Reshaping a minibinder against Nob1

The starting design is an 87-residue minibinder that lays one strand alongside a strand of its target, the endoribonuclease Nob1 from Euryarchaeota, and rests a helix on the neighbouring surface.

Target sequence: MNLVKFVLDSSAFIGGFLPEEDEYFTVHEVIGEIEDDQSKERFSYFLSSGKITIKEPNSELVREVTKNAQATGDKLSLTDIKLIALAIELDSFIISEDYGIQNVSSTMNVKSKSIRESGIKKIINWEYYCMGCRKIYSKDKKTCQDCGSIIKRRPKFKKH

Starting binder sequence: EIKVNVKGFEITIDEGMYVTGKGKNLEKFIKVLEKIAKKIKDKKVKKALEENIEDLKEIKKYLKGYKNANVSIPVSEEVLKKLLEEV

Predicted complex (target, then binder):
Amino acid sequence: MNLVKFVLDSSAFIGGFLPEEDEYFTVHEVIGEIEDDQSKERFSYFLSSGKITIKEPNSELVREVTKNAQATGDKLSLTDIKLIALAIELDSFIISEDYGIQNVSSTMNVKSKSIRESGIKKIINWEYYCMGCRKIYSKDKKTCQDCGSIIKRRPKFKKH
Amino acid sequence: EIKVNVKGFEITIDEGMYVTGKGKNLEKFIKVLEKIAKKIKDKKVKKALEENIEDLKEIKKYLKGYKNANVSIPVSEEVLKKLLEEV
């Protein structure tokens, strides 16, 4: 059985997706679009585990998508164009909430889905835990009320 | 797909002419690509390779400490041939 390929824009990482068994790709410009610390930590965690590959698209396909976007009048960034080009090359789904990406993808027969439609699970919350006593807090704190040790945060995973 | 050892680090070459490597080897990979770029005479091929090198340098800053991250770039046939000569 072949695994499904997904090309992810920044909205997938900001929205807190949880990668599973499928293949996940993005372009390097997405790194700069993820500005909040929680999303950066999730992105970095999944990159370091090998779950997400940073893959740069072929420049010929980038030019082709650029022409198509100009023809439709959609205002797409270089990042958006590269994501669509990568999705064409990989014959993948592109996961985005951006109407411009969805519109241009449709005209080029690229499969697009929103995060909800993709079946990709979200990381709902961060949890905050004490390094000393392991107590869990729902809010960001610098130090533990019980033992005074440093509080750190980690992604909270859904359980079966 | 084929796996190749280039000067003590591994890369994977796929059917789409992509070269994939691990973040831990990114600095070494960049150095090899810079050496190859100096040897490329075709201006379009050289410019494309130089752009990929700059992309890899930006990625390297983000991946500091993330040794197992996968990074993949497209290469021309000429670049691939020269890369294989470094084996």

All structures and effects on binding described here are computational predictions, not measurements.

In the binder's pairing strand, Asn70 and Ser72 form backbone hydrogen bonds with target Ile54, and Ser72 also bonds to target Lys55 and the Glu56 backbone. The binder's helix sets Asp55, Glu58 and Ile59 against target His28, and Tyr62 against target Ile31. Binder Leu63, Tyr66 and Ala69 cover Ser44 and Leu47 on a target helix, while binder Tyr18 lies against target Lys55 and Glu89. Each step makes substitutions in the binder, starting from the best design so far.

1. Q: Is the alanine 69 to methionine variant predicted to be the better binder? A: No, it is predicted to be far worse. Ala69 sits in the loop just before the pairing strand, against target Leu47. With methionine, the binder can no longer be placed reliably on the target, which suggests too little room for a long side chain. Alanine stays.

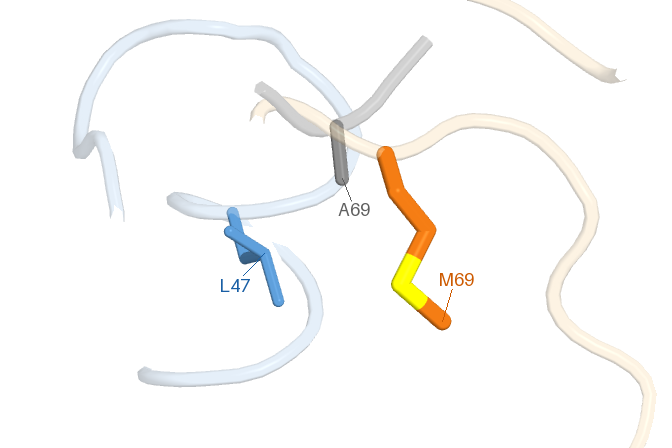
Alanine 69 to methionine, with the old side chain in gray, the new one in orange and target Leu47 in blue. Each close-up shows one of several predicted models, with close polar atoms joined by dashes; the text follows the consensus of the predictions, so the two can differ.

2. Q: Does tyrosine 62 to aspartate push affinity up or down? A: Up, by prediction. On the binder's helix, Tyr62 leans on target Ile31. Aspartate keeps that contact and adds a hydrogen bond to target His28, whose ring is a plausible partner for a short carboxylate. Asp62 is carried forward.

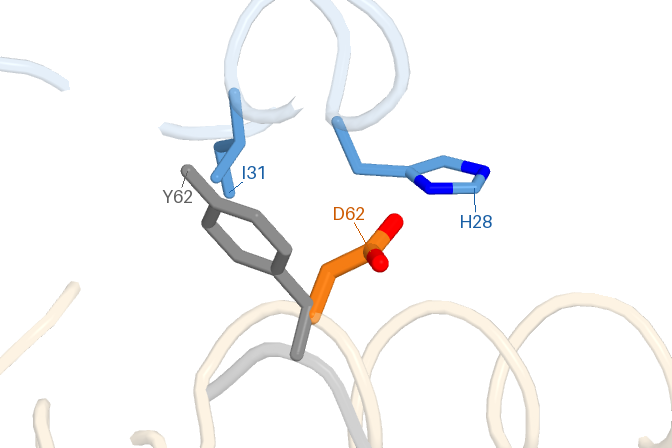
Tyrosine 62 to aspartate beside target His28 and Ile31, with the old binder laid onto the new pose.

3. Q: Do tyrosine 18 to tryptophan, aspartate 55 to asparagine and glutamate 58 to glutamine give better affinity than the best design so far? A: No, predicted affinity is about equal. Trp18 still lies against target Lys55 and Glu89 but loses tyrosine's hydrogen bonds. Asn55 replaces a like-charge approach to target Glu56 with a hydrogen bond, and position 58 only grazes target His28 either way. Gains and losses may cancel, and none of the substitutions is kept.

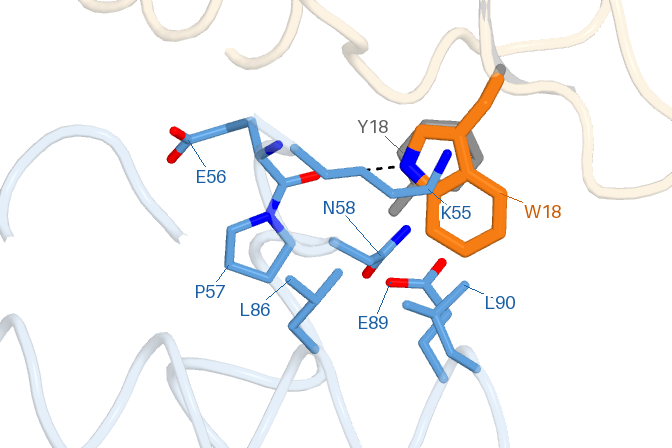
Tyrosine 18 to tryptophan near target Lys55, Glu56 and Glu89.

4. Q: What does tyrosine 66 to leucine do to predicted target engagement? A: Probably nothing. The loop tyrosine contacts target Ser44 and Leu47, whereas leucine here retains only Ser44. The aromatic ring appears dispensable, but with no gain, Tyr66 stays.

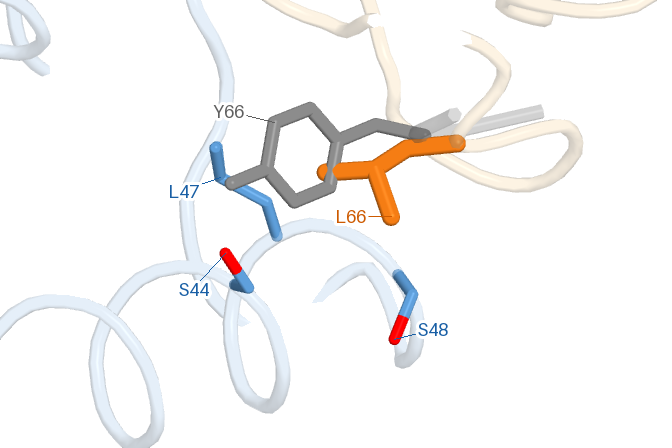
Tyrosine 66 to leucine beside target Ser44, Leu47 and Ser48.

5. Q: Would glycine 16 to lysine with tyrosine 66 to leucine be worth keeping? A: Yes, predicted binding improves. Gly16, in a loop, has no lasting target contact, but lysine reaches out to hydrogen-bond with the backbone of target Glu89. Leu66 covers target Ser44 and Leu47 as tyrosine does. Since leucine alone changes little, the lysine probably supplies the gain, by itself or in concert with it. Both are carried forward.

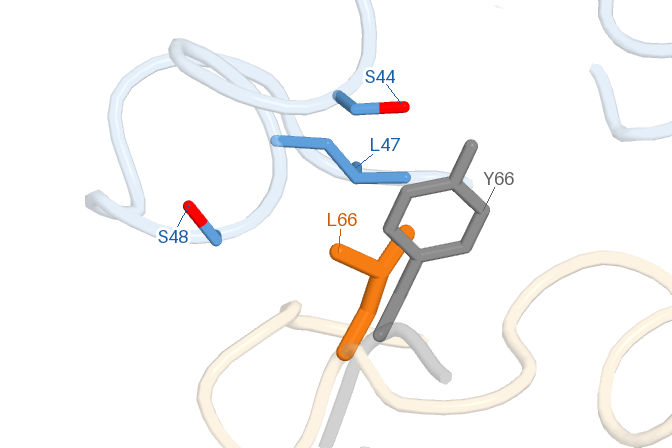
Tyrosine 66 to leucine in the paired variant, with target Ser44, Leu47 and Ser48.

6. Q: Is a variant with aspartate 55 to histidine, leucine 63 to valine and asparagine 68 to tyrosine predicted to bind better? A: No, it is predicted to be far worse. His55 keeps contact with target His28 and meets Glu56 without aspartate's like charge. Position 63 remains at the fringe of the interface, and Tyr68 makes firmer contact with target Ser48. Binder Ile73 loses touch with target Glu56, but the contacts do not clearly explain so large a drop. The set is discarded.

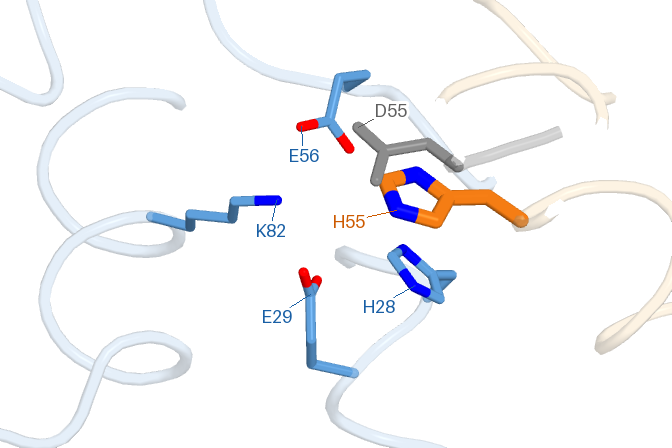
Aspartate 55 to histidine among target His28, Glu29, Glu56 and Lys82.

7. Q: Which way does valine 87 to alanine move affinity? A: Neither way, it seems from the prediction. This is the binder's last residue, and neither side chain holds a contact with the target. Valine stays.

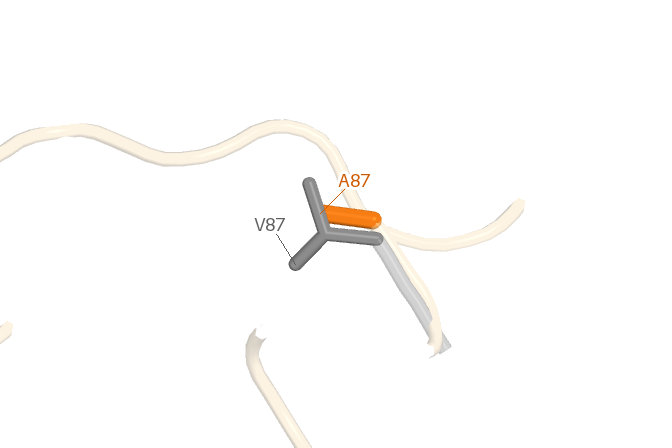
Valine 87 to alanine, with no target residue near enough to draw.

8. Q: Do isoleucine 59 to leucine, asparagine 70 to serine and serine 72 to asparagine improve on the best design so far? A: No, predicted affinity is far poorer. Beforehand, Ile59 touches target His28, while Asn70 and Ser72 run along the target from Thr53 to Glu56. The variant has no dependable bound arrangement and is dropped. Disturbed strand pairing is a plausible cause, though no substitution can be singled out.

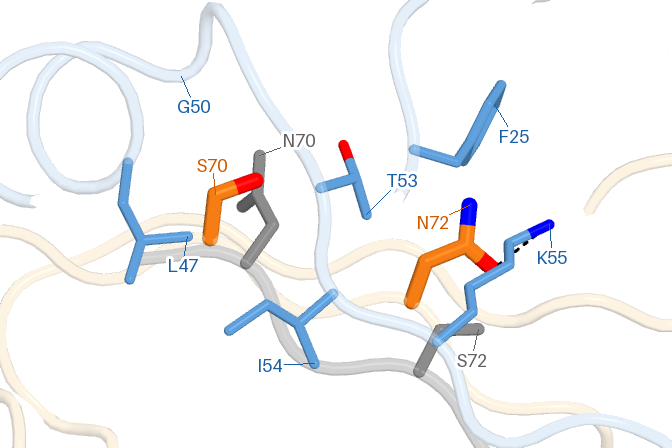
Serine 72 to asparagine and asparagine 70 to serine, opposite target Thr53, Ile54 and Lys55.

9. Q: What follows for target engagement from asparagine 68 to tryptophan, asparagine 70 to arginine and serine 72 to threonine? A: Much weaker engagement is expected. Asn68 only brushes target Leu47 and Ser48, but Asn70 rests on target Thr53 and Ser72 bonds to target Lys55. With all three enlarged, the binder's placement becomes uncertain, perhaps through crowding around the paired strands. None is kept.

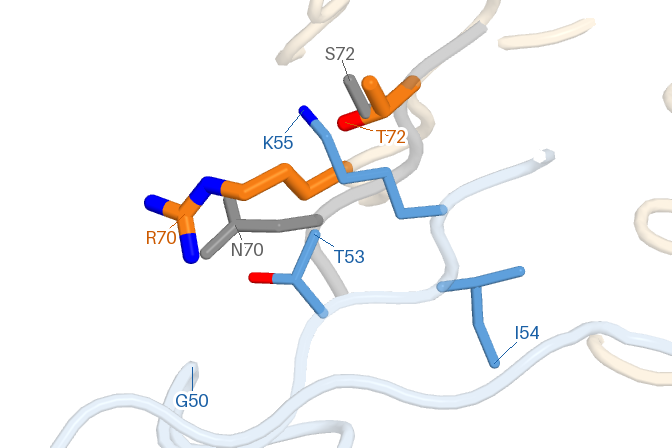
Asparagine 70 to arginine and serine 72 to threonine near target Thr53, Ile54 and Lys55, with the variant laid onto the earlier pose.

10. Q: Would lysine 16 to glutamate, aspartate 62 to glutamate and leucine 66 to glutamine be worth adopting? A: No, predicted binding declines sharply, and no convincing complex emerges. Glu16 cannot donate lysine's hydrogen bond to the backbone of target Glu89. Glu62 lengthens the side chain beside target Ile31, and Gln66 makes the cover over target Ser44 and Leu47 polar. Any of these could contribute.

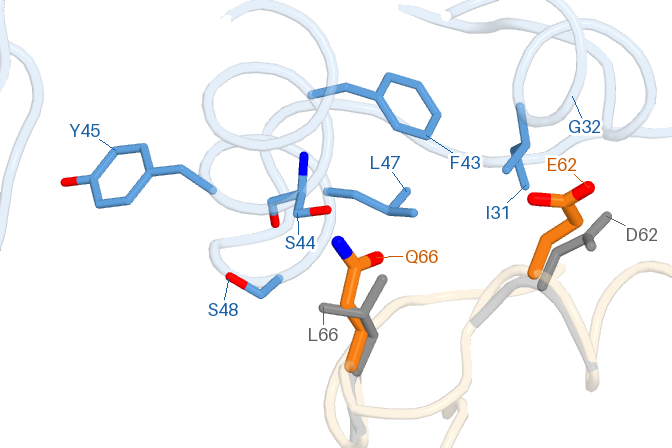
Aspartate 62 to glutamate and leucine 66 to glutamine near target Ile31, Ser44 and Leu47, superposed on the earlier pose.

11. Q: Do leucine 63 to aspartate, leucine 66 to aspartate and serine 72 to arginine make the better predicted binder? A: No, the prediction is far worse. Leu66 rests on target Leu47 and Leu63 skims it, so the aspartates would bring charge to a greasy patch. Arginine would also add bulk where Ser72 pairs with the target. The variant cannot be positioned with confidence, so these remain inferences, and it is set aside.

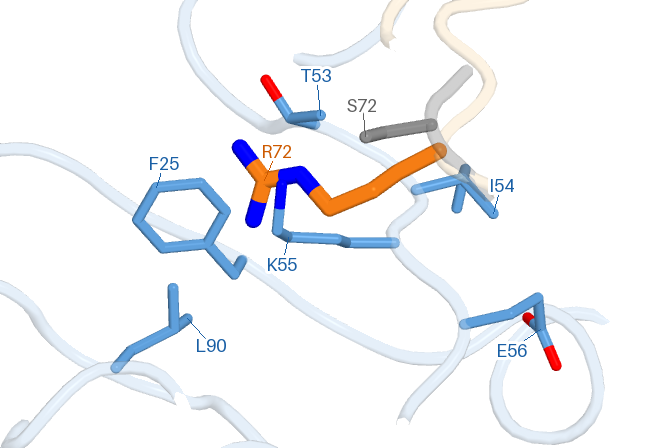
Serine 72 to arginine near target Ile54, Lys55 and Glu56, superposed on the earlier pose.

12. Q: Does tyrosine 18 to phenylalanine raise or lower affinity? A: Neither, as far as the prediction shows. The ring stays against target Lys55 and Glu89 and reaches Leu90, but the hydroxyl's bonds to the target backbone at Glu56 and Asn58 disappear. Binder Lys16 also loses its hydrogen bond, while binder Ile59 and Pro74 gain contact with target Glu56 and Pro57, respectively. Added packing may offset the lost bonds. Tyr18 stays.

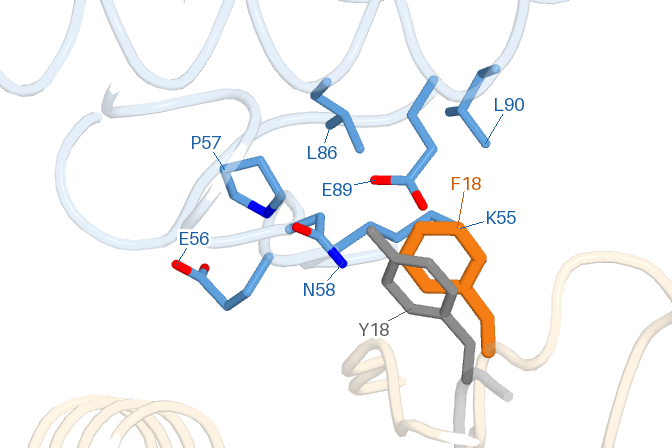
Tyrosine 18 to phenylalanine near target Lys55, Glu89 and Leu90.

13. Q: Does aspartate 55 to glutamate give better affinity than the best design so far? A: No, computed affinity is about equal. Where aspartate simply touches target His28, the longer glutamate hydrogen-bonds to it and forms a salt bridge with target Lys82. It also lies near target Glu29 as well as Glu56, and repulsion may cancel the benefit. Asp55 stays.

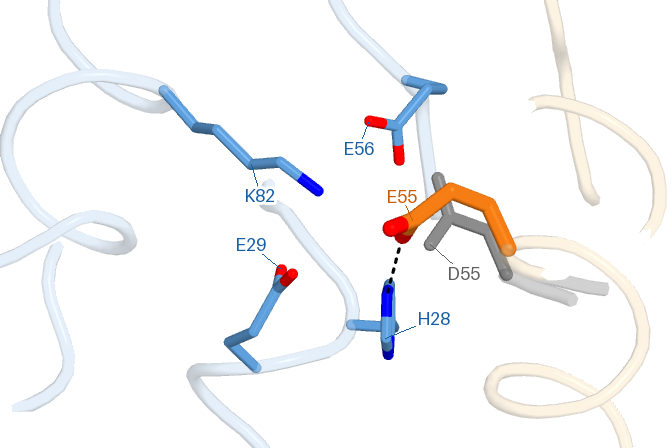
Aspartate 55 to glutamate among target His28, Glu29, Glu56 and Lys82.

14. Q: How do lysine 16 to asparagine, lysine 64 to glutamate and asparagine 68 to leucine affect predicted engagement? A: It is probably weaker. The shorter Asn16 loses the bond to the backbone of target Glu89. Position 64 has no persistent contact either way, and position 68 still only skims target Leu47 and Ser48. Losing the bond, or positive charge near an acidic surface, may be responsible, but neither effect is isolated. The set is dropped.

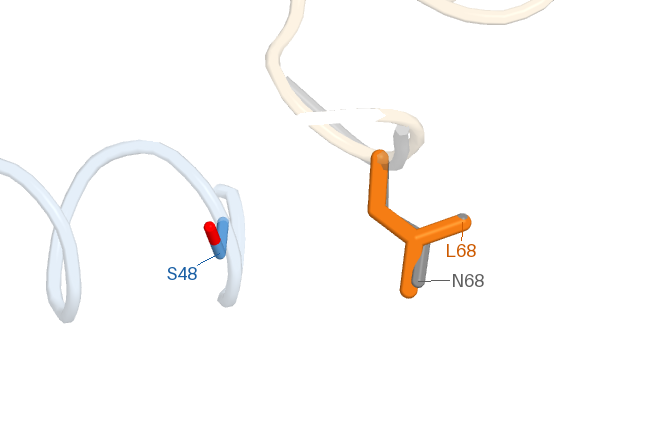
Asparagine 68 to leucine beside target Ser48.

15. Q: Would tyrosine 18 to phenylalanine, aspartate 55 to glutamate and lysine 67 to proline be worth keeping together? A: Yes, modelled binding improves. Phe18 again keeps the ring contacts without the hydroxyl's bonds, and Glu55 again bonds to target His28 and Lys82. Position 67 stays off the interface. Binder Pro74 gains target Asn58, while binder Asp62 and Leu66 lose target Ile31 and Leu47, respectively. Phe18 and Glu55 each do little alone, so the gain may come from their combination or from proline stiffening the loop. All three are carried forward.

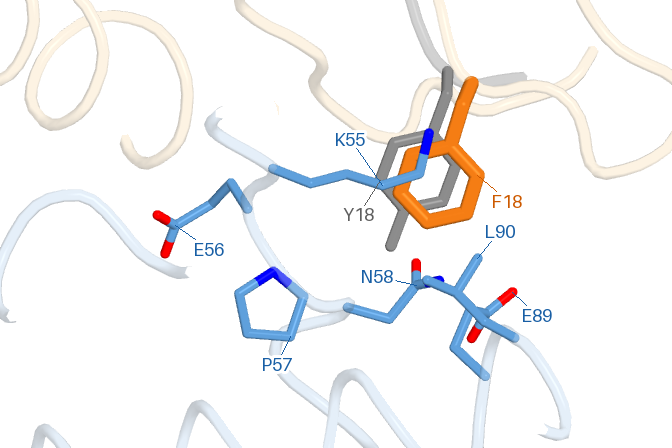
Tyrosine 18 to phenylalanine in the combined variant, near target Lys55, Asn58 and Glu89.

16. Q: Is the leucine 66 to serine variant predicted to be the better binder? A: No, it is predicted to be far worse. Leu66 lies against target Ser44, and with serine no trustworthy binding mode remains. Since tyrosine and leucine both serve here, the position seems to need a sizeable nonpolar surface. Leucine stays.

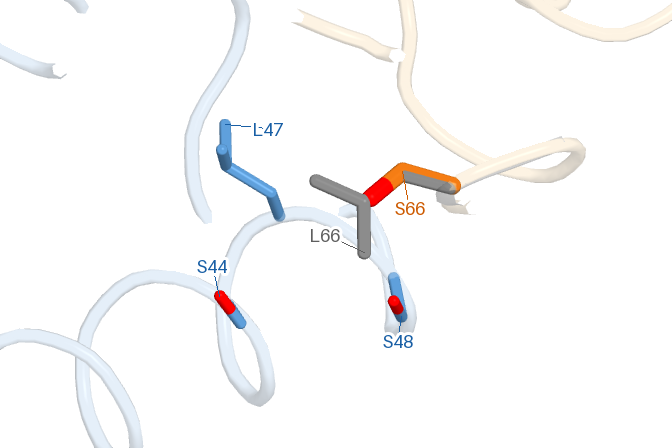
Leucine 66 to serine near target Ser44, Leu47 and Ser48, superposed on the earlier pose.

17. Q: Do aspartate 62 to leucine, serine 72 to valine and proline 74 to threonine send affinity up or down? A: Far down, by prediction, and where the binder sits becomes unclear. Leucine's side chain cannot reproduce the bond from Asp62 to target His28, valine lacks the hydroxyl that Ser72 offers target Lys55, and threonine replaces the ring lying against target Glu56 and Asn58. Their shares of the loss cannot be separated, and none is kept.

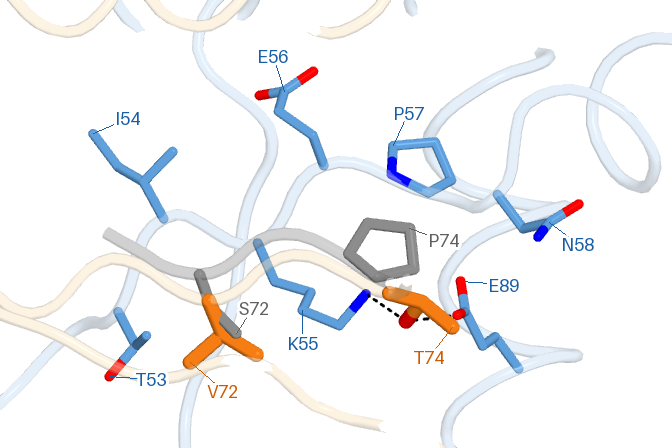
Serine 72 to valine and proline 74 to threonine, along target Thr53 to Asn58.

18. Q: Do methionine 17 to glycine, glutamate 58 to lysine and serine 76 to lysine give better affinity than the best design so far? A: Yes, predicted affinity is better. On the helix, Lys58 settles against target His28, which glutamate only grazes. Positions 17 and 76 have no stable target contact before or after, and binder Ile59 loses target Ile54. Closer contact with His28 or added positive charge near the target's glutamates may help, but the credit belongs to the set. All three are kept.

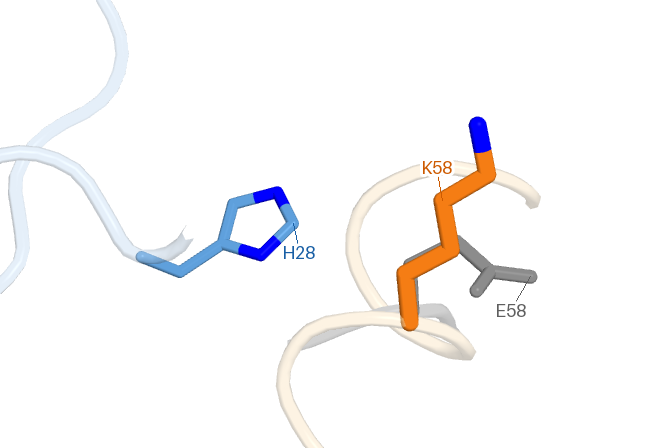
Glutamate 58 to lysine beside target His28.

The design from step 18 is the best overall, with a confidently modelled interface and far better predicted binding than the start.

Final binder sequence: EIKVNVKGFEITIDEKGFVTGKGKNLEKFIKVLEKIAKKIKDKKVKKALEENIEELKKIKKDLKGLPNANVSIPVKEEVLKKLLEEV

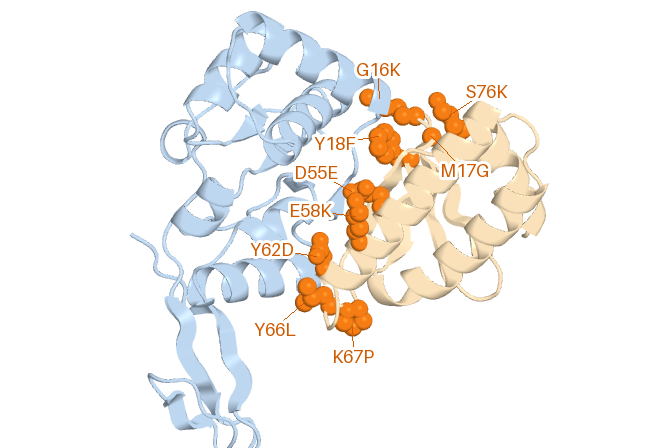
The final complex, with the target in pale blue, the binder in pale orange and side chains that differ from the start as orange spheres.

Against Nob1, the predictions favor a binder strand paired with target Ile54 and Glu56, carrying Asn70, a small polar Ser72 and Pro74. Every variant altering Ser72 fares far worse, though always alongside other substitutions. Facing target Ser44 and Leu47, they favor leucine or tyrosine at binder position 66 and a small alanine at 69.

Around target His28, the favored helix offers hydrogen bonds from Asp62 and Glu55 and close contact from Lys58 and Ile59, with Glu55 also reaching target Lys82. Near target Lys55 and Glu89, the predictions favor an aromatic ring at binder position 18, with or without a hydroxyl, and a lysine at 16 long enough to reach the target backbone. They argue against added bulk at 69, a small polar residue at 66, and combinations that remove Lys16 or rework the pairing strand.